User: Which surface of the uncharacterized Bacillus subtilis protein YhaI does this antibody Fv cover?

Target: MDSMDHRIERLEYYIQLLVKTVDMDRYPFYALLIDKGLSKEEGEAVMRICDELSEELATQKAQGFVTFDKLLALFAGQLNEKLDVHETIFALYEQGLYQELMEVFIDIMKHFD

Starting design: VH: QVQLQESGPGLVKPSETLSLTCTVSGFPIEFQSSHWVRQAPGKGLEWLGVISSNEETEYNTPFTSRLTISVDTSKNQFSLKLSSVTAADTAVYYCARRGPSGTLHWGQGTLVTVSS VL: EIVLTQSPDFQSVTPKEKVTITCRASQSVGYELHWYQQKPDQSPKLLIKHAFLRASGIPSRFSGSGSGTDFTLTINSLEAEDAATYYCQQSYSYPLTFGQGTKLEIK

Predicted structure:
Amino acid sequence: MDSMDHRIERLEYYIQLLVKTVDMDRYPFYALLIDKGLSKEEGEAVMRICDELSEELATQKAQGFVTFDKLLALFAGQLNEKLDVHETIFALYEQGLYQELMEVFIDIMKHFD
Amino acid sequence: QVQLQESGPGLVKPSETLSLTCTVSGFPIEFQSSHWVRQAPGKGLEWLGVISSNEETEYNTPFTSRLTISVDTSKNQFSLKLSSVTAADTAVYYCARRGPSGTLHWGQGTLVTVSS
Amino acid sequence: EIVLTQSPDFQSVTPKEKVTITCRASQSVGYELHWYQQKPDQSPKLLIKHAFLRASGIPSRFSGSGSGTDFTLTINSLEAEDAATYYCQQSYSYPLTFGQGTKLEIK
Repeated sequence: MDSMDHRIERLEYYIQLLVKTVDMDRYPFYALLIDKGLSKEEGEAVMRICDELSEELATQKAQGFVTFDKLLALFAGQLNEKLDVHETIFALYEQGLYQELMEVFIDIMKHFD
Repeated sequence: QVQLQESGPGLVKPSETLSLTCTVSGFPIEFQSSHWVRQAPGKGLEWLGVISSNEETEYNTPFTSRLTISVDTSKNQFSLKLSSVTAADTAVYYCARRGPSGTLHWGQGTLVTVSS
Repeated sequence: EIVLTQSPDFQSVTPKEKVTITCRASQSVGYELHWYQQKPDQSPKLLIKHAFLRASGIPSRFSGSGSGTDFTLTINSLEAEDAATYYCQQSYSYPLTFGQGTKLEIK
């Protein structure tokens, strides 16, 4: 077994040990990333989209905006193609990530059906 | 694609232990919670319990003294044992996984009949 | 334990009619309320997740609404294949619970 195969097997074992200490039901966004097989770079890109849109939301609210449909459109347009837009929004919301942004998105989604 | 398949005896005698296994393919069970649900003939769905990714269990109240759910991550399987069964335990038993959305993803179900 | 109460228990319906099924939770579940369709001898099939989002492949005649404690499943133009039993399910807290079911039959 070459050095890379041995390292992978050891890391898989360490992950198995660590997951026994975690209730993944409490981490639906991380569970979604794992379920859909996103890479580190892909997962971090989702977080960067949310960071940028959260800053824009704060800016638009300070400017007196009261509707934010364009932000949801930007999120949907930038989101990794492996992820469903609505599923990702609820996963982030339920994990407690980007709460203000996700609340705005959920309010918009209710009116689209 | 994740698939769940129940297996075990379809006939169990009263007072004995009902034992079922769910084999999961296409996803490691240590990353999600694993559930058992049953449905008596002509009746509604009844949640029995869960073993979570951290191997903590929660059982529905009527079953706390009789139910054991366990996991074997090396085989990617989880199991149900229900002790001291009666005719009232006759049902279709489903294994299920909880997806990231909180919804259940069901196996095909297996009928277990409790009869002499 | 969160009790889910569906209404009605049973309804016989003419094709093309609108059908409304309600689910009331004994305490708030936010948006963590899901709807399943079950046909005889089959596993439950996911219809609606998070109160209002159609699952993949579900026809647009199915819609859901509500949040908190009061939820509605609507079938806008019933088709013969929609004859089934419908269940709501909450994922807000353990134990997971289901409504008692609503059986729809076609006249």

Reply: A mostly helical one. The heavy chain lies mainly across Ile15 to Asp35, and the light chain across a patch around His86, Phe90, Glu94 and Lys110. Antibody residues carry H: or L:, target residues have no prefix, and numbering is sequential along each chain. Every structure and binding effect here is computed, not measured.

User: What do H:R98H in CDR-H3 and L:L53Y in CDR-L2 do?

Reply: Predicted binding is about the same, so neither is kept. H:His98 gives up the arginine's salt bridge to Asp25, and L:Tyr53 stays against His86 but leaves Phe90 and Met109. New contacts from L:Lys49 and L:His50 to His86 may compensate.

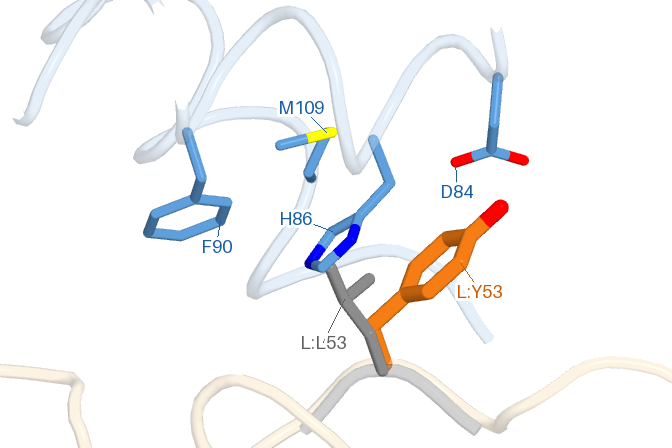
L:L53Y, with the old side chain gray, the new one orange, and target Asp84, His86, Phe90 and Met109 blue. In every panel, a dashed line is a polar contact in that particular model; only those that persist from model to model count as bonds in the text.

User: And H:S52G with H:E55G, in CDR-H2?

Reply: The predicted effect is neutral, and the starting design stays. H:Ser52 only grazes Asp23 and Asp25, as H:Glu55 does Lys20, so the glycines, which make no lasting contact, seem to sacrifice little.

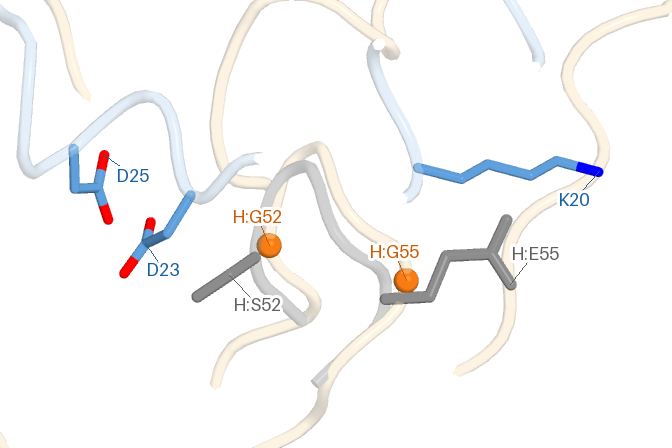
H:S52G and H:E55G near Lys20, Asp23 and Asp25.

User: What about H:E30Q in CDR-H1?

Reply: The calculation is indifferent, so this variant is set aside. Glutamate skims Gln16 and Val19, while the uncharged glutamine rests against Val19, apparently to little benefit.

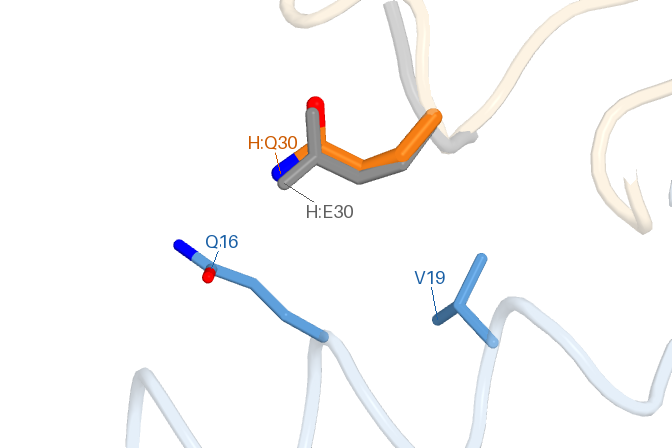
H:E30Q beside Gln16 and Val19.

User: Suppose H:E30Q comes with L:E32R in CDR-L1.

Reply: This variant is slightly favored by the calculation and becomes the best design so far. L:Glu32 puts a negative charge beside Glu94, and arginine turns that likely repulsion into a salt bridge. That probably explains the gain, since H:Gln30 hardly reaches Val19 here and is neutral alone.

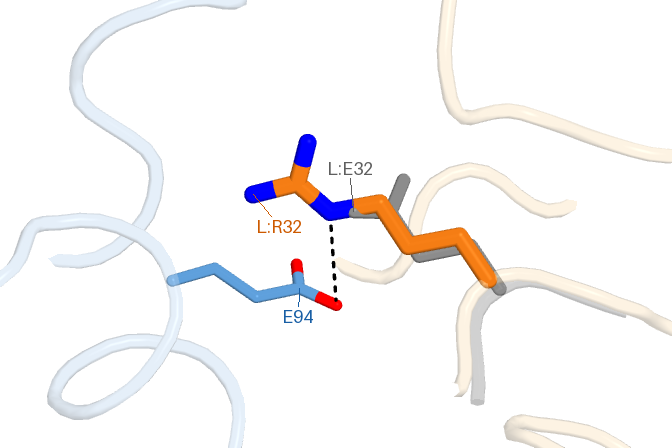
L:E32R beside Glu94.

User: Building on that, how do H:R98K and L:L53M fare?

Reply: Predicted binding hardly moves, and neither carries forward. Lysine preserves the salt bridge to Asp25, while methionine keeps leucine's contacts with His86 and Phe90 and adds Met109. Both mutations conserve the original chemistry, which may be why little changes.

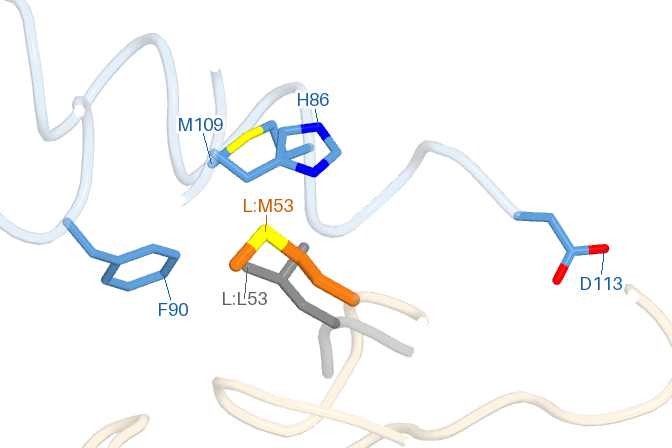
L:L53M with His86, Phe90, Met109 and Asp113.

User: What about H:T57E in CDR-H2 with L:R32K?

Reply: The pair is predicted to bind slightly more weakly and is dropped. L:Lys32 still lies against Glu94 but lacks arginine's salt bridge, suggesting that reach and geometry matter as well as charge. Neither residue at H:57 holds a target contact, though the added negative charge could contribute.

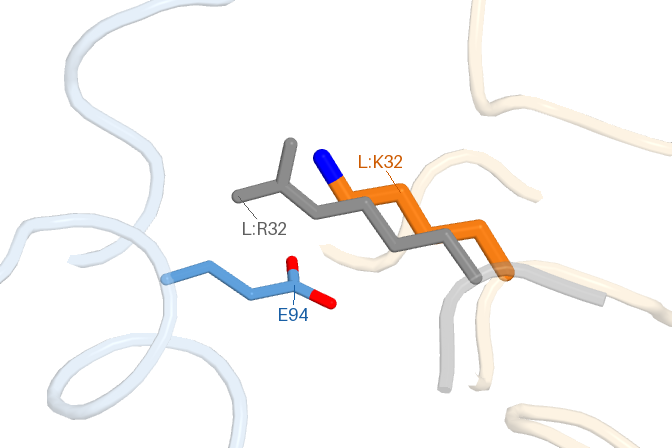
L:R32K beside Glu94.

User: What does H:Q32R in CDR-H1 do?

Reply: It is predicted to bind more tightly, giving a new best design so far. Glutamine has no stable partner on the target. The longer, positive arginine forms a salt bridge with Asp35, lies against Ala31 and hydrogen-bonds to its backbone. These gains apparently outweigh H:Phe31 losing touch with Ile34.

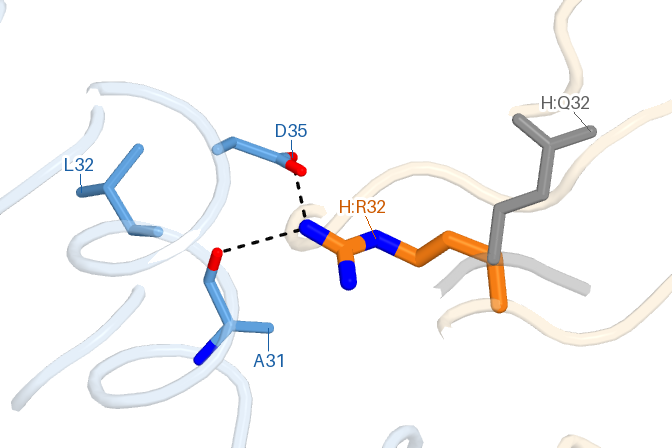
H:Q32R with Ala31, Leu32 and Asp35.

User: And H:N54W with H:E55D, in CDR-H2?

Reply: The predicted effect is negative, so both are discarded. Tryptophan keeps asparagine's contacts with Lys20 and Asp23 but loses Val22, while aspartate retains the Lys20 salt bridge that H:Glu55 makes in this background. Hydrogen bonds from H:Ser33 to Asp25 and from H:Ser53 to the Val22 backbone disappear, perhaps because the bulky ring displaces the loop.

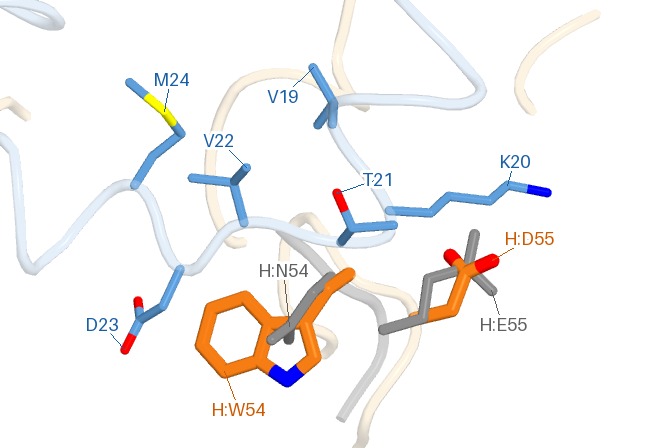
H:N54W and H:E55D along Val19 to Met24.

User: How about H:I29Y and H:R32N, in CDR-H1?

Reply: This variant is probably less likely to bind, by the model, and is not kept. The short, neutral H:Asn32 merely brushes Asp25, surrendering arginine's hold on Ala31 and Asp35. That seems the likelier cause, since neither isoleucine nor tyrosine at H:29 engages the target.

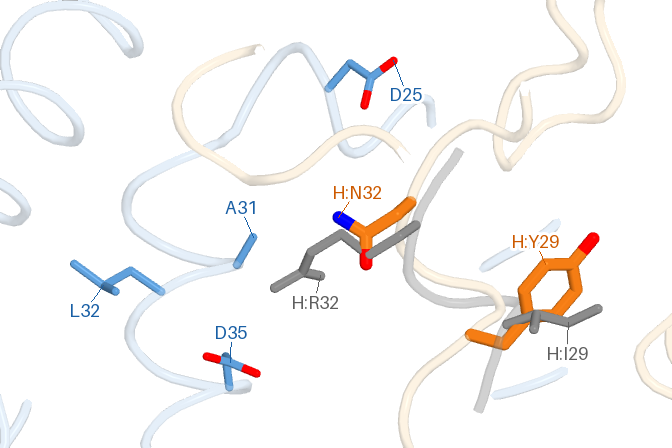
H:R32N and H:I29Y with Asp25, Ala31, Leu32 and Asp35.

User: What happens with H:S53F in CDR-H2 and L:Y31Q in CDR-L1?

Reply: The variant is predicted to bind far worse and is rejected. The model cannot place it reliably, so its contacts are unknown. In the best design so far, H:Ser53 hydrogen-bonds to the backbone of Val22 and Met24, and L:Tyr31 lies against Phe90, Ile106 and Lys110, hydrogen-bonding to the lysine. Losing either the small hydroxyl or the aromatic ring could be responsible.

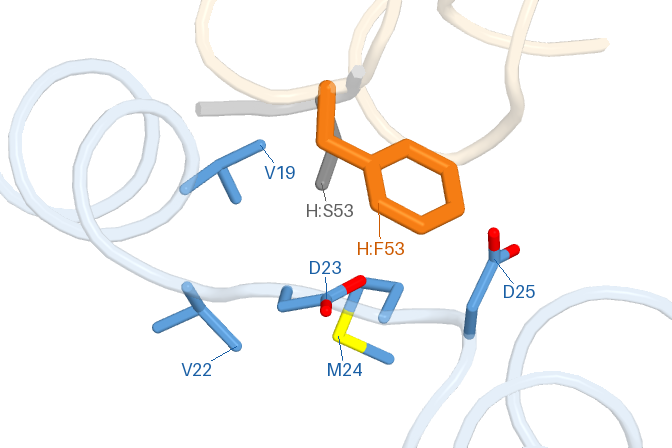
H:S53F near Val19, Val22, Asp23, Met24 and Asp25.

User: And H:S52H in CDR-H2 with L:F52L in CDR-L2?

Reply: The calculation disfavors them, so neither stays. L:Phe52 sits against Phe90, Met109 and Lys110, whereas leucine only skims Phe90 and Lys110. H:His52, like the serine, remains at the margin near Asp23. Lost aromatic packing is a plausible cause, though histidine may also disturb its loop, where contacts with Val22 and Met24 slip.

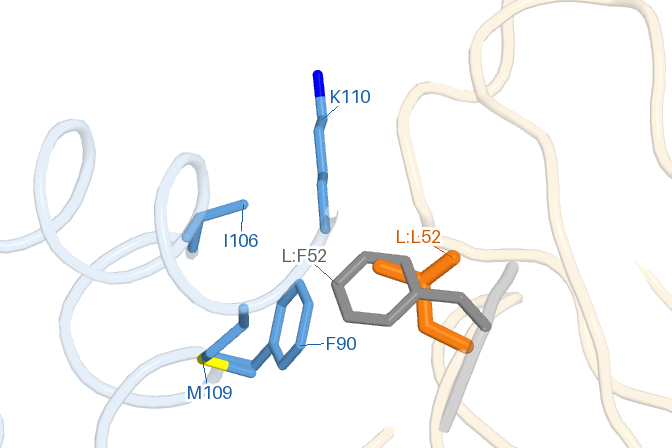
L:F52L with Phe90, Ile106, Met109 and Lys110.

User: What does H:E55G do alone?

Reply: Predicted binding is essentially unchanged, and glutamate stays. Glycine removes the packing and salt bridge with Lys20, so that pairing appears dispensable, in line with the earlier double-glycine variant.

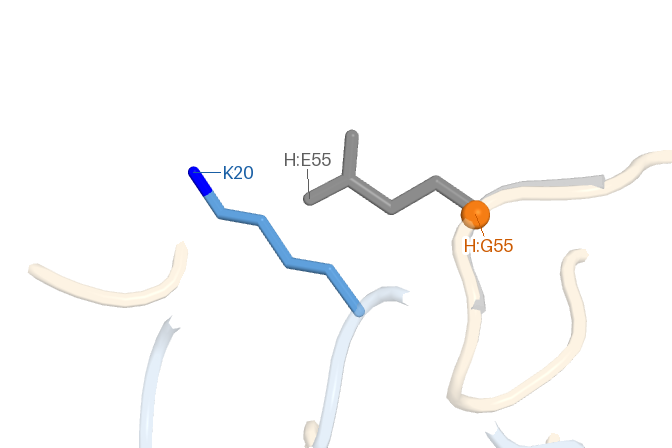
H:E55G beside Lys20.

User: What about H:S53W?

Reply: It is predicted to bind more weakly, so serine remains. Tryptophan contacts Val19 and Met24 but forfeits the hydrogen bonds to the Val22 and Met24 backbone. This site seems to suit a small polar group better than a large ring, which also fits the phenylalanine variant.

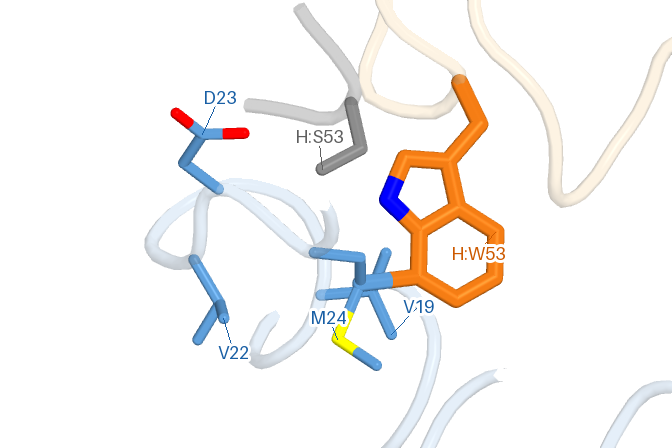
H:S53W with Val19, Val22, Asp23 and Met24.

User: How do L:L53T and L:R54L in CDR-L2 fare?

Reply: Their predicted effect is positive, making this the best design so far. Threonine leaves Phe90 but stays against His86 and adds a hydrogen bond to it, which leucine's side chain cannot offer. L:Leu54 gives up arginine's salt bridge to Asp113, while framework L:Lys49 gains one with Glu87. A better polar match around His86 and Glu87 may explain the gain, but neither mutation is tested alone.

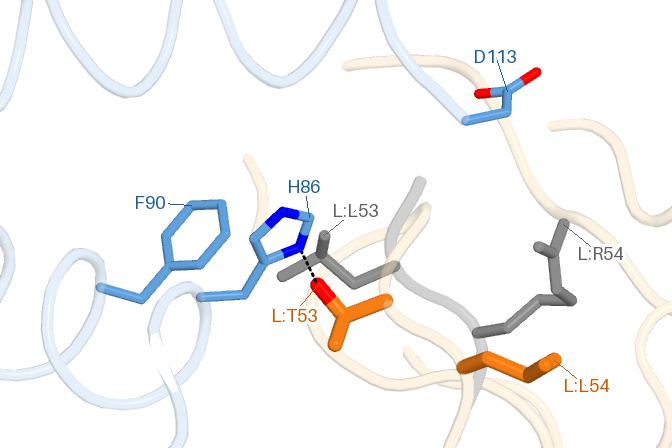
L:L53T and L:R54L with His86, Phe90 and Asp113.

User: And H:R97K in CDR-H3 with L:Y94R in CDR-L3?

Reply: The variant is about equally likely to bind, by the model, and is not adopted. H:Lys97 loses arginine's salt bridge to Asp35, while L:Arg94 replaces tyrosine's hydrogen bond to Asp25 with salt bridges to Asp23 and Asp25. The loss and gain may cancel.

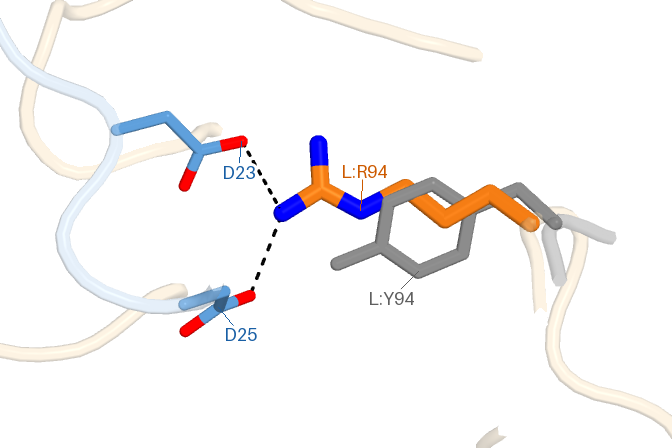
L:Y94R beside Asp23 and Asp25.

User: Which design comes out best overall?

Reply: The one carrying H:E30Q, H:Q32R, L:E32R, L:L53T and L:R54L. It is predicted to bind far better than the start, with moderate confidence in the modelled interface.

Final design: VH: QVQLQESGPGLVKPSETLSLTCTVSGFPIQFRSSHWVRQAPGKGLEWLGVISSNEETEYNTPFTSRLTISVDTSKNQFSLKLSSVTAADTAVYYCARRGPSGTLHWGQGTLVTVSS VL: EIVLTQSPDFQSVTPKEKVTITCRASQSVGYRLHWYQQKPDQSPKLLIKHAFTLASGIPSRFSGSGSGTDFTLTINSLEAEDAATYYCQQSYSYPLTFGQGTKLEIK

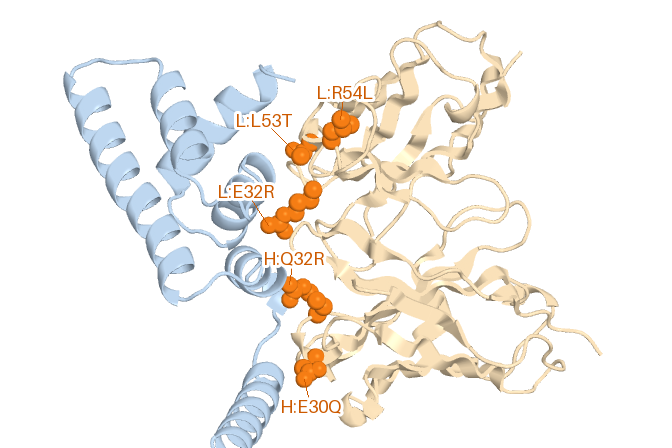
The final complex, with the target pale blue, the binder pale orange and the mutated side chains as orange spheres.

User: So what does this target want from a binder?

Reply: The predictions favor arginines that reach its acidic residues, at H:32 for Asp35 and at L:32 for Glu94. They favor a small hydrogen-bonding side chain at H:53, against the backbone of Val22 and Met24. On the weaker evidence of paired mutations, they also prefer aromatic rings at L:31 and L:52 over Phe90 and Lys110, asparagine at H:54, and L:Thr53 by His86 together with L:Leu54.

H:Phe27, H:Phe31 and H:Pro100 supply hydrophobic packing but are untested. H:Arg97 and H:Arg98 pair with Asp35 and Asp25, though variants replacing them are computed to do about as well, as are those with glycine at H:55.

The calculations argue against bulky rings at H:53 and possibly H:54, a negative charge facing Glu94, shorter neutral side chains at H:32, and removing the aromatic cover around Phe90.